The target was the bacterial RNA-binding protein KhpA.

Target sequence: MSELKDLINYVSKALVDMPDHVEVNEIVGEQTTVIELKVDKSDLGKVIGKQGRTARALRTILNAASTKLKKRSVLEIIE

Starting nanobody, numbered sequentially along its chain: EVQLVESGGGLVQPGGSLRLSCAASGFHIEYTSMSWVRQAPGKGLEWVAVILADDDRTDYVDSVKGRFTISRDNAKKSLYLQMNSLRAEDTAVYYCARGYFSPSNVGTSPNFVRGQGTLVTVSS

Backbone model:
């Protein structure tokens, strides 16, 4: 079970109107772990935010947690 | 709905160049990693290149490093593959794909989306 996956899942569910539609997948590559956040189409703006501010905040938190775990990660957001 | 449409394939002599394009619609290309994959005649899918979602870092399969360049234009919702110094072994159908792939996970992502492909033939 990935701490990174759980982190993004928890925060994303707190941001959206349809938390039961939040899906988070972890895709492990050679040197990069991808955290794929899928939300309902109507909630896309909630996780991206005005001018991408919320997405950047999520990315910043994910990167800090990844550094603690000695991993390199990338956040992907889809609907 | 999500659509990816590749173009720019064709017949080219060894040593030549082609630039592939991919028009993306129905999603925000800037928040996803994007990849090129290819399938040679009678072979399975091979990952070729990726450009990552957050910082546009790129990576390539070893056989194309130094010859191919992946790029994207988020404003035009387009992904590109510049192919130089083409070789016969580069002959394949090339697919634009949404997502991160590696040699070990091509075609297994649950959110995999690709287009119909564009044929590149490298032959004298």
């Amino acid at each position: 079970m990935s701490e990174l996956k759980d982190l993004i899942n928890y925060v994303s569910k707190a941001l959206v109107d349809m938390p039961d539609h939040v899906e988070v997948n972890e895709i492990v590559g050679e040197q990069t772990t991808v955290i794929e956040l899928k939300v309902d189409k109507s909630d896309l703006g909630k996780v991206i935010g005005k001018q991408g501010r919320t997405a950047r905040a999520l990315r910043t938190i994910l990167n800090a947690a990844s550094t603690k775990l000695k991993k390199r990660s990338v956040l992907e957001i889809i609907e | 709905e999500v659509q990816l449409v590749e173009s720019g394939g064709g017949l080219v002599q060894p040593g030549g160049s082609l630039r592939l394009s991919c028009a993306a619609s129905g999603f925000h290309i800037e928040y996803t990693s994007m990849s090129w994959v290819r399938q040679a005649p009678g072979k399975g899918l091979e990952w070729v290149a990726v450009i990552l979602a957050d910082d546009d870092r790129t990576d390539y399969v070893d056989s194309v490093k130094g010859r191919f360049t992946i790029s994207r234009d988020n404003a035009k919702k387009s992904l590109y593959l510049q192919m130089n110094s083409l070789r016969a072994e580069d002959t394949a159908v090339y697919y634009c794909a949404r997502g991160y792939f590696s040699p070990s996970n091509v075609g297994t992502s649950p959110n995999f989306v690709r287009g119909q492909g564009t044929l590149v033939t490298v032959s004298s």

All structures and binding outcomes described here were predicted by computer, not measured.

The nanobody bearing G99A and Y100P in CDR3 was predicted to engage the target far less tightly than its parent, the starting design. In the parent, Tyr100 lay against target Gly29 and Val34, while Gly99 just reached target Glu76. The mutant could not be placed reliably on the target, so its contacts were unknown. Proline removes the aromatic ring and the backbone NH, and both edits restrict the shapes a loop can adopt, so either may have contributed. Neither was kept.

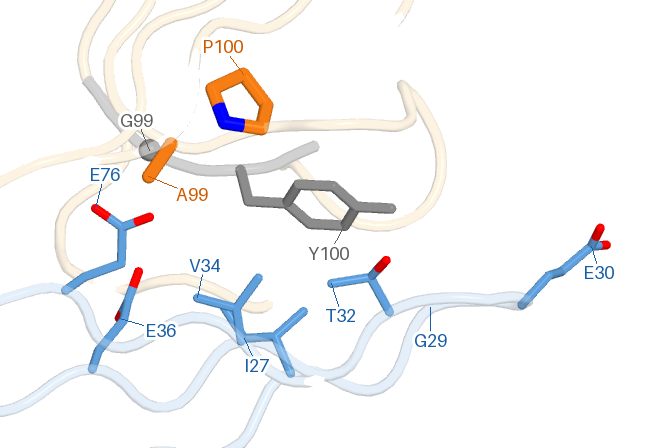
G99A and Y100P near target Gly29, Val34 and Glu76, with old side chains gray, new ones orange and target residues blue. Throughout, dashed lines are the polar contacts of just the one model drawn; some don't hold up in repeat predictions, and the text doesn't count them.

L52E in CDR2 and P110K in CDR3, when placed in the parent, shifted predicted binding favorably. Binder Leu52 had rested on target Val74, whereas Glu52 formed a salt bridge with target Arg72, a plausible source of the gain. Binder Pro110 had grazed target Asn25, and Lys110 found no consistent partner. The whole nanobody also moved: its Phe27 and His28 met target Glu79, the histidine through hydrogen bonds, while His28 left target Leu44 and its Tyr31 lost a backbone hydrogen bond to target Ile77. Neither edit could be credited alone, and both passed into the new parent.

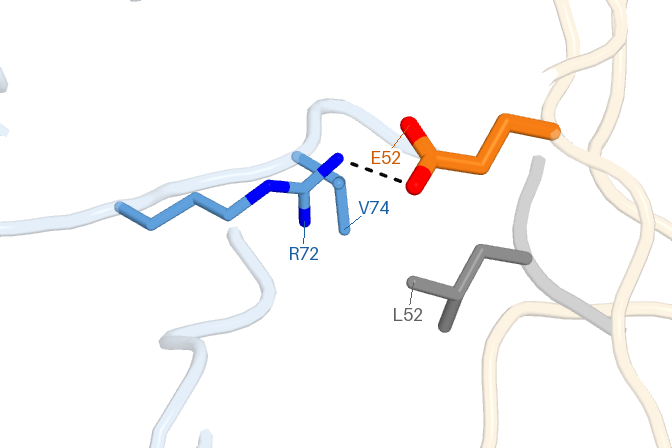
L52E beside target Arg72 and Val74.

The mutant with S104E and T108R in CDR3 showed a gain in predicted affinity. Binder Thr108 had only brushed target Ile27, but the longer Arg108 lay against it and made a backbone hydrogen bond with target Asn25. Binder Glu104 settled on target Gly29, which serine had scarcely reached, although this put its negative charge near target Glu30. Nearby, binder Lys110 acquired a salt bridge to target Glu23 and a backbone hydrogen bond with target Glu36. Closer seating of the loop probably outweighed any repulsion. Both edits were carried forward.

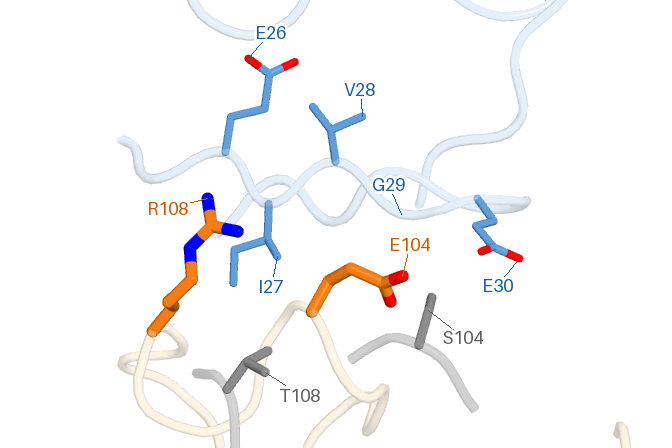
S104E and T108R near target Ile27, Gly29 and Glu30, with the old binder laid onto the new pose.

With F27N in CDR1 and R98N in CDR3, the nanobody was expected to hold the target much less tightly than the parent did. Binder Phe27 had leaned on target Glu79, whereas Asn27 merely skimmed target Leu44. Binder Asn98 lost the arginine's faint contact with target Ile78 and Glu79. Although unedited, binder His28 gave up its packing and hydrogen bonds with target Glu79 and lay against target Leu44 and Ile48 instead. Release of the target's C-terminal residue may explain the loss. The parent was retained.

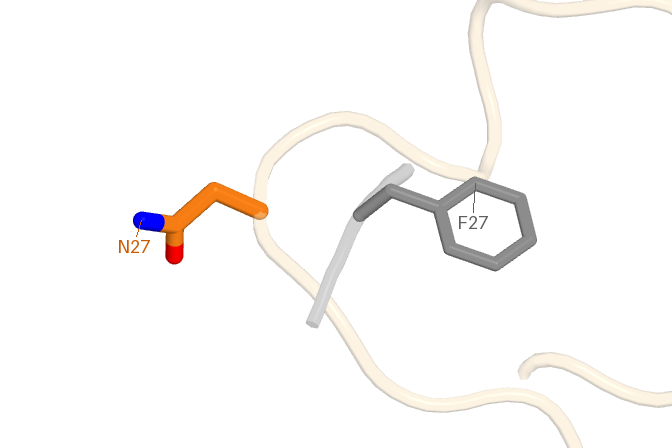
F27N, with the old binder laid onto the new pose and no target residue close enough to be drawn.

Introducing E52Q and K110M shifted computed binding unfavorably. Glutamine is about the size of glutamate but uncharged, and binder Gln52 lost the salt bridge to target Arg72, keeping only a glancing contact with target Val74. Binder Met110 preserved the backbone hydrogen bond with target Glu36 and fitted against target Asn25, Glu36 and Ile78, but could not pair with target Glu23 as lysine had. The added packing apparently did not repay the lost charge pairing, and the edits were discarded.

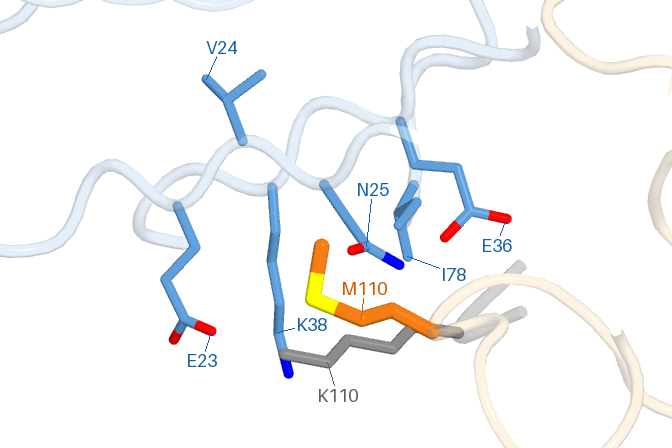
K110M among target Glu23, Asn25, Glu36 and Ile78.

The R57D and K110G mutant gave a large loss of predicted affinity. Binder Arg57 had packed against target Arg72 despite their like charges, and the shorter Asp57, though opposite in charge, hardly reached it. Binder Gly110 lost both the salt bridge to target Glu23 and the backbone hydrogen bond with target Glu36. Binder Asn105, Arg108 and Asn111 also lost contacts, suggesting that a flexible glycine loosened this stretch of CDR3. The parent stayed unchanged.

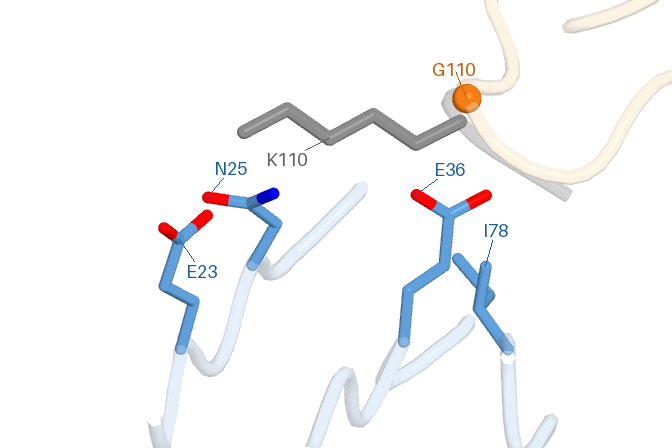
K110G near target Glu23, Asn25, Glu36 and Ile78.

The nanobody carrying S33H, D54E, F101L and V106I was modelled as engaging the target more tightly than the parent. In CDR1, Ser33 had hydrogen-bonded to target Glu76. The larger His33 packed against that residue and bonded to the backbone of target Leu75, while binder Tyr100 and Asn111 took up hydrogen bonds with Glu76. In CDR2, Asp54 had formed a salt bridge with target Arg59, whereas Glu54 lay along target Arg56. Binder positions 101 and 106 made no lasting contact before or after. The rearranged bonding around the target's last strand may have outweighed several losses, including the bridge from binder Lys110 to target Glu23. All four edits entered the parent.

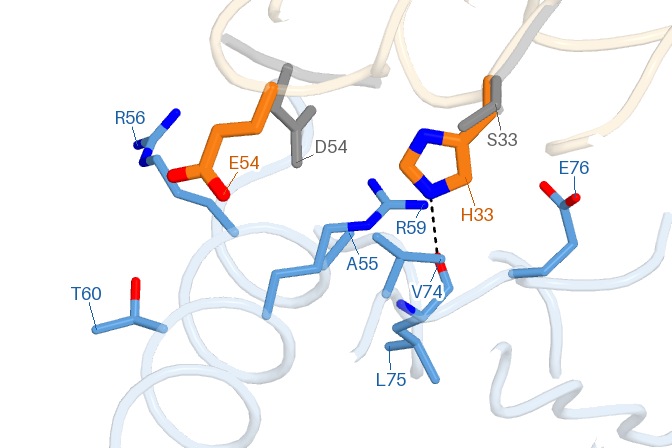
S33H and D54E with target Arg56, Arg59, Leu75 and Glu76.

S102T, when placed in this parent, left predicted binding about where it was. Ser102 in CDR3 had no stable contact, and threonine, larger by a methyl group, only grazed target Val34. Binder Glu54 gained a salt bridge to target Arg59, while binder Tyr31 lost its hydrogen bond to the backbone of target Gly52. These changes were presumably small or offsetting, and the edit was not adopted.

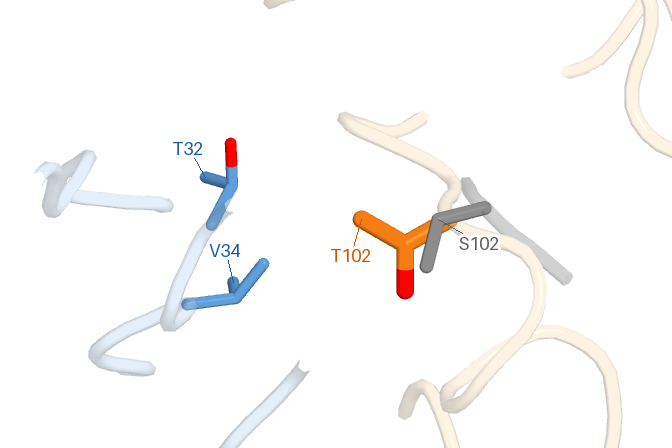
S102T beside target Thr32 and Val34.

Combining F27S, Y31R, T32S and D59G produced a steep fall in predicted affinity. Binder Tyr31 had covered target Ile48, Gln51 and Gly52. Arg31 still reached the latter two, but left Ile48 and brought a positive charge close to target Arg56. Binder Ser27 lost the phenylalanine's contact with target Glu79, and binder His28 let go of that residue too, as in the earlier mutant lacking Phe27. Binder Ser32 lost only marginal contacts, and binder position 59 had no steady ones to lose. Removal of the CDR1 aromatic rings was therefore the likeliest cause, although no edit was isolated. None was kept.

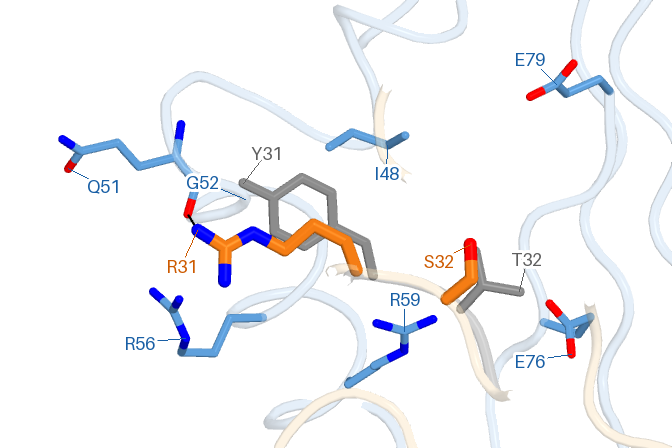
Y31R and T32S near target Ile48, Gln51, Gly52, Arg56 and Glu76.

The nanobody bearing Y100D and N111R was predicted to bind far less tightly than the parent. Binder Tyr100 had spread across target Thr32, Val34 and Val74 and made a backbone hydrogen bond with target Glu76. Binder Asn111 had also bonded to Glu76 and rested on target Ile78. No dependable complex emerged for the mutant, leaving only inference: a small, charged aspartate is a poor cover for valines, and arginine may have been too long to replace the asparagine. Both edits were dropped.

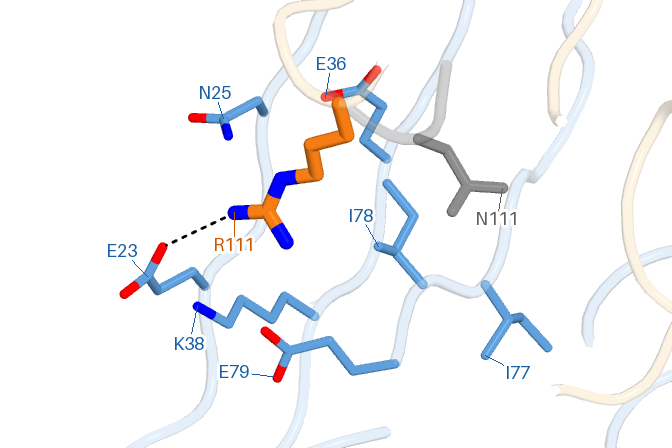
N111R with target Glu36, Ile77, Ile78 and Glu79.

Placing E54D in the parent left computed binding essentially unchanged. This reversion exchanged the packing of binder Glu54 on target Arg56 for a salt bridge from Asp54 to target Arg59. Elsewhere, binder Arg57 gained contact with target Arg72, and binder Tyr31 lost its bond to target Gly52. Either acid seemed to suit this basic helix, so D54E was unlikely to have driven the earlier four-edit gain. Glu54 remained.

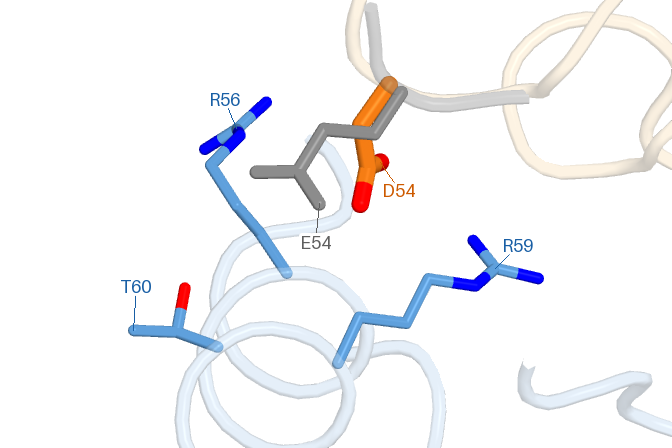
E54D beside target Arg56, Arg59 and Thr60.

The I29F mutant gained predicted affinity. Neither isoleucine nor phenylalanine at this CDR1 position touched the target consistently, so direct contact did not explain the result. Its neighbors did change: binder His28 added packing against target Leu44, and binder Tyr31 added a hydrogen bond to the backbone of target Gln51. The larger side chain may have adjusted the loop from within. This mutant became the parent.

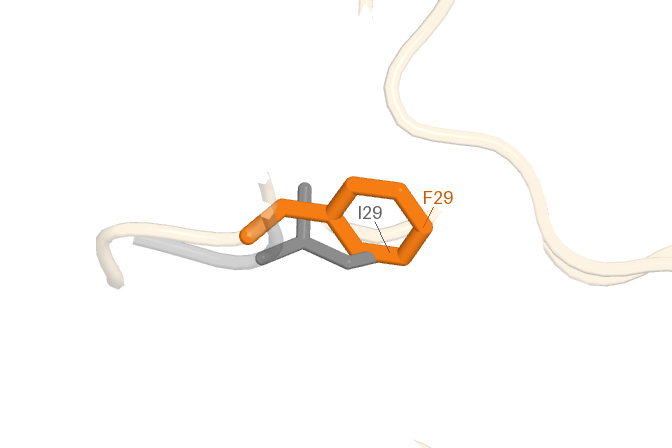
I29F, with no target residue close enough to be drawn.

With H33S, the nanobody was expected to engage the target less tightly than the parent did. Binder Ser33 recovered its hydrogen bonds to target Glu76, but the histidine's bond to the backbone of target Leu75 disappeared. Binder Tyr100 traded its backbone hydrogen bond with target Glu76 for packing, and binder His28 and Tyr31 lost their newly acquired contacts. This single reversion showed that the predictions preferred histidine here, perhaps because it bonded to the target backbone while leaving Glu76 available to CDR3. His33 was retained.

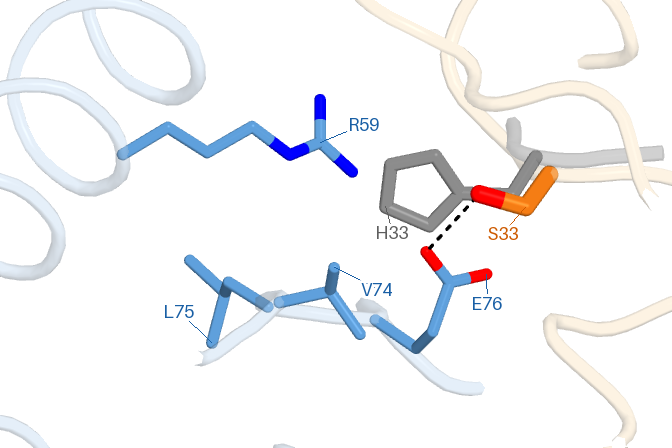
H33S near target Val74, Leu75 and Glu76.

H33S together with R108K moved predicted binding in an unfavorable direction. Binder Ser33 again bonded to target Glu76 in place of Leu75, and binder Tyr100 again lost its backbone hydrogen bond. Binder Lys108 lay on target Ile27 as arginine had, consistent with both having long aliphatic stems. The serine could account for the decline, and lysine did not rescue it. Neither edit was carried forward.

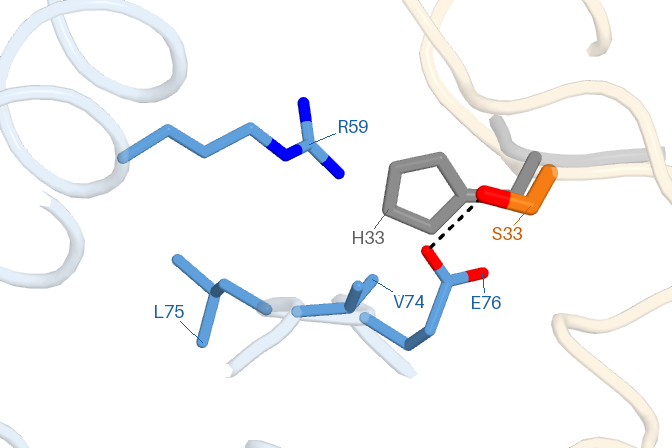
H33S in the double mutant, with target Arg59, Val74, Leu75 and Glu76.

For the R108F and S109R mutant, the result was a loss of predicted affinity. Binder Ser109 had scarcely met target Ile27 and Glu36, whereas Arg109 packed against Ile27 and formed salt bridges with target Glu36 and Glu76. However, binder Phe108 did not keep the arginine's contact with Ile27, binder Asn105 left that residue too, and binder Lys110 lost its backbone bond with target Glu36 and its packing on target Ile78. The new salt bridges apparently did not compensate for the poorer fit of the surrounding loop. The parent stood.

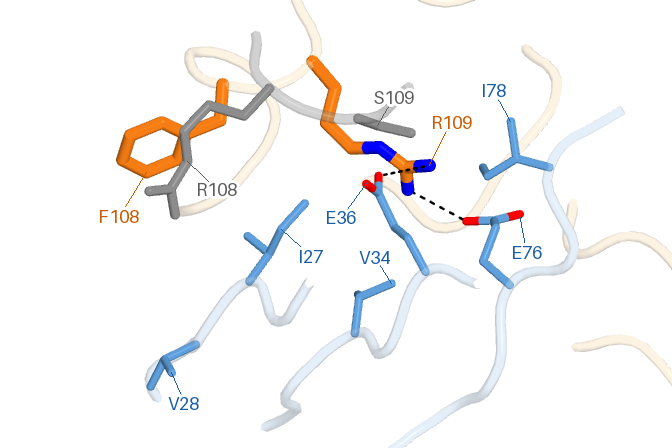
R108F and S109R near target Ile27, Glu36 and Glu76.

The nanobody bearing H33P, R108N, S109L and N111L was computed to engage the target much less tightly than the parent. Its position on the target was too uncertain to assign contacts. Proline could not supply the side-chain hydrogen bond from binder His33 to target Leu75, and asparagine lacked the long stem that binder Arg108 laid on target Ile27. The leucines put nonpolar groups where binder Ser109 had approached target Glu36 and binder Asn111 had bonded to target Glu76 and the backbone of Glu79. Any of these could have contributed, and all were rejected.

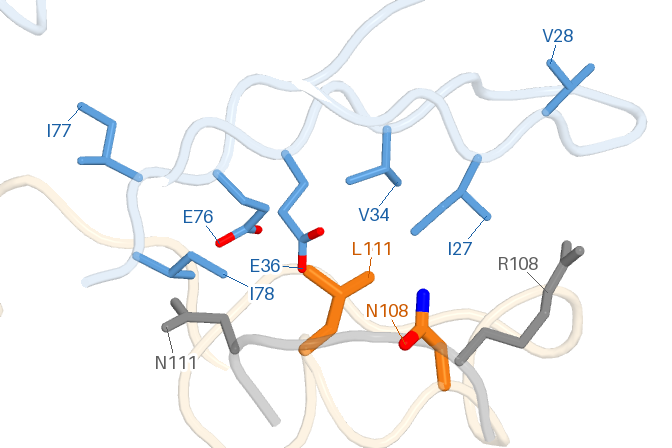
N111L and R108N with target Ile27, Glu36, Glu76 and Ile78.

The best design overall was thus the parent established by I29F, which also carried S33H, L52E, D54E, F101L, S104E, V106I, T108R and P110K. It was predicted to bind far better than the starting nanobody, and its interface was modelled with confidence.

Final sequence: EVQLVESGGGLVQPGGSLRLSCAASGFHFEYTHMSWVRQAPGKGLEWVAVIEAEDDRTDYVDSVKGRFTISRDNAKKSLYLQMNSLRAEDTAVYYCARGYLSPENIGRSKNFVRGQGTLVTVSS

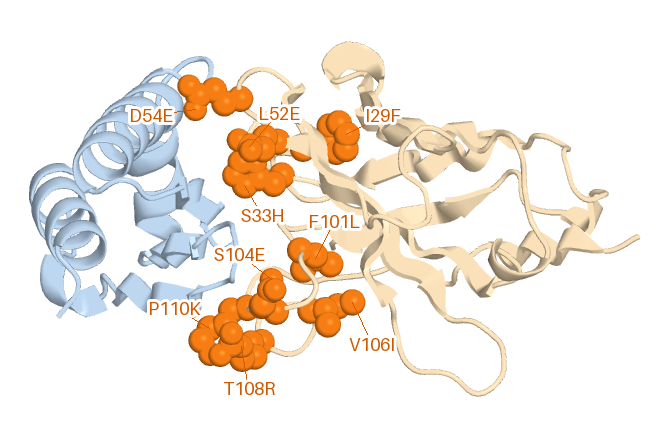
The whole final complex, with the target pale blue, the binder pale orange and side chains that differ from the start shown as orange spheres.

Taken together, the predictions favored a binder that covered the nonpolar side chains of KhpA's strands and hydrogen-bonded along its C-terminal stretch, from Leu75 to Glu79. In CDR1, single edits supported histidine over serine at position 33, facing the target backbone, and phenylalanine over isoleucine at position 29, outside the direct contacts. Evidence from combined edits pointed to aromatic residues at binder positions 27 and 31, with His28 holding target Glu79 and Tyr31 covering target Ile48. In CDR2, the favored residues were acids facing arginines: glutamate at 52 for target Arg72, and either acid at 54 for target Arg56 or Arg59. In CDR3, they were tyrosine at 100 over target Val34 and Val74, a long side chain at 108 on target Ile27, lysine at 110 against target Glu36 and Ile78, and asparagine at 111 bonding to target Glu76.

The predictions disfavored mutants that removed these aromatic rings, put proline at binder position 33 or 100, put glycine at 110, or replaced Asn111, though each such edit came with others. Nor was matching charges sufficient: added salt bridges brought no predicted benefit when the surrounding loop lost its packing and backbone hydrogen bonding.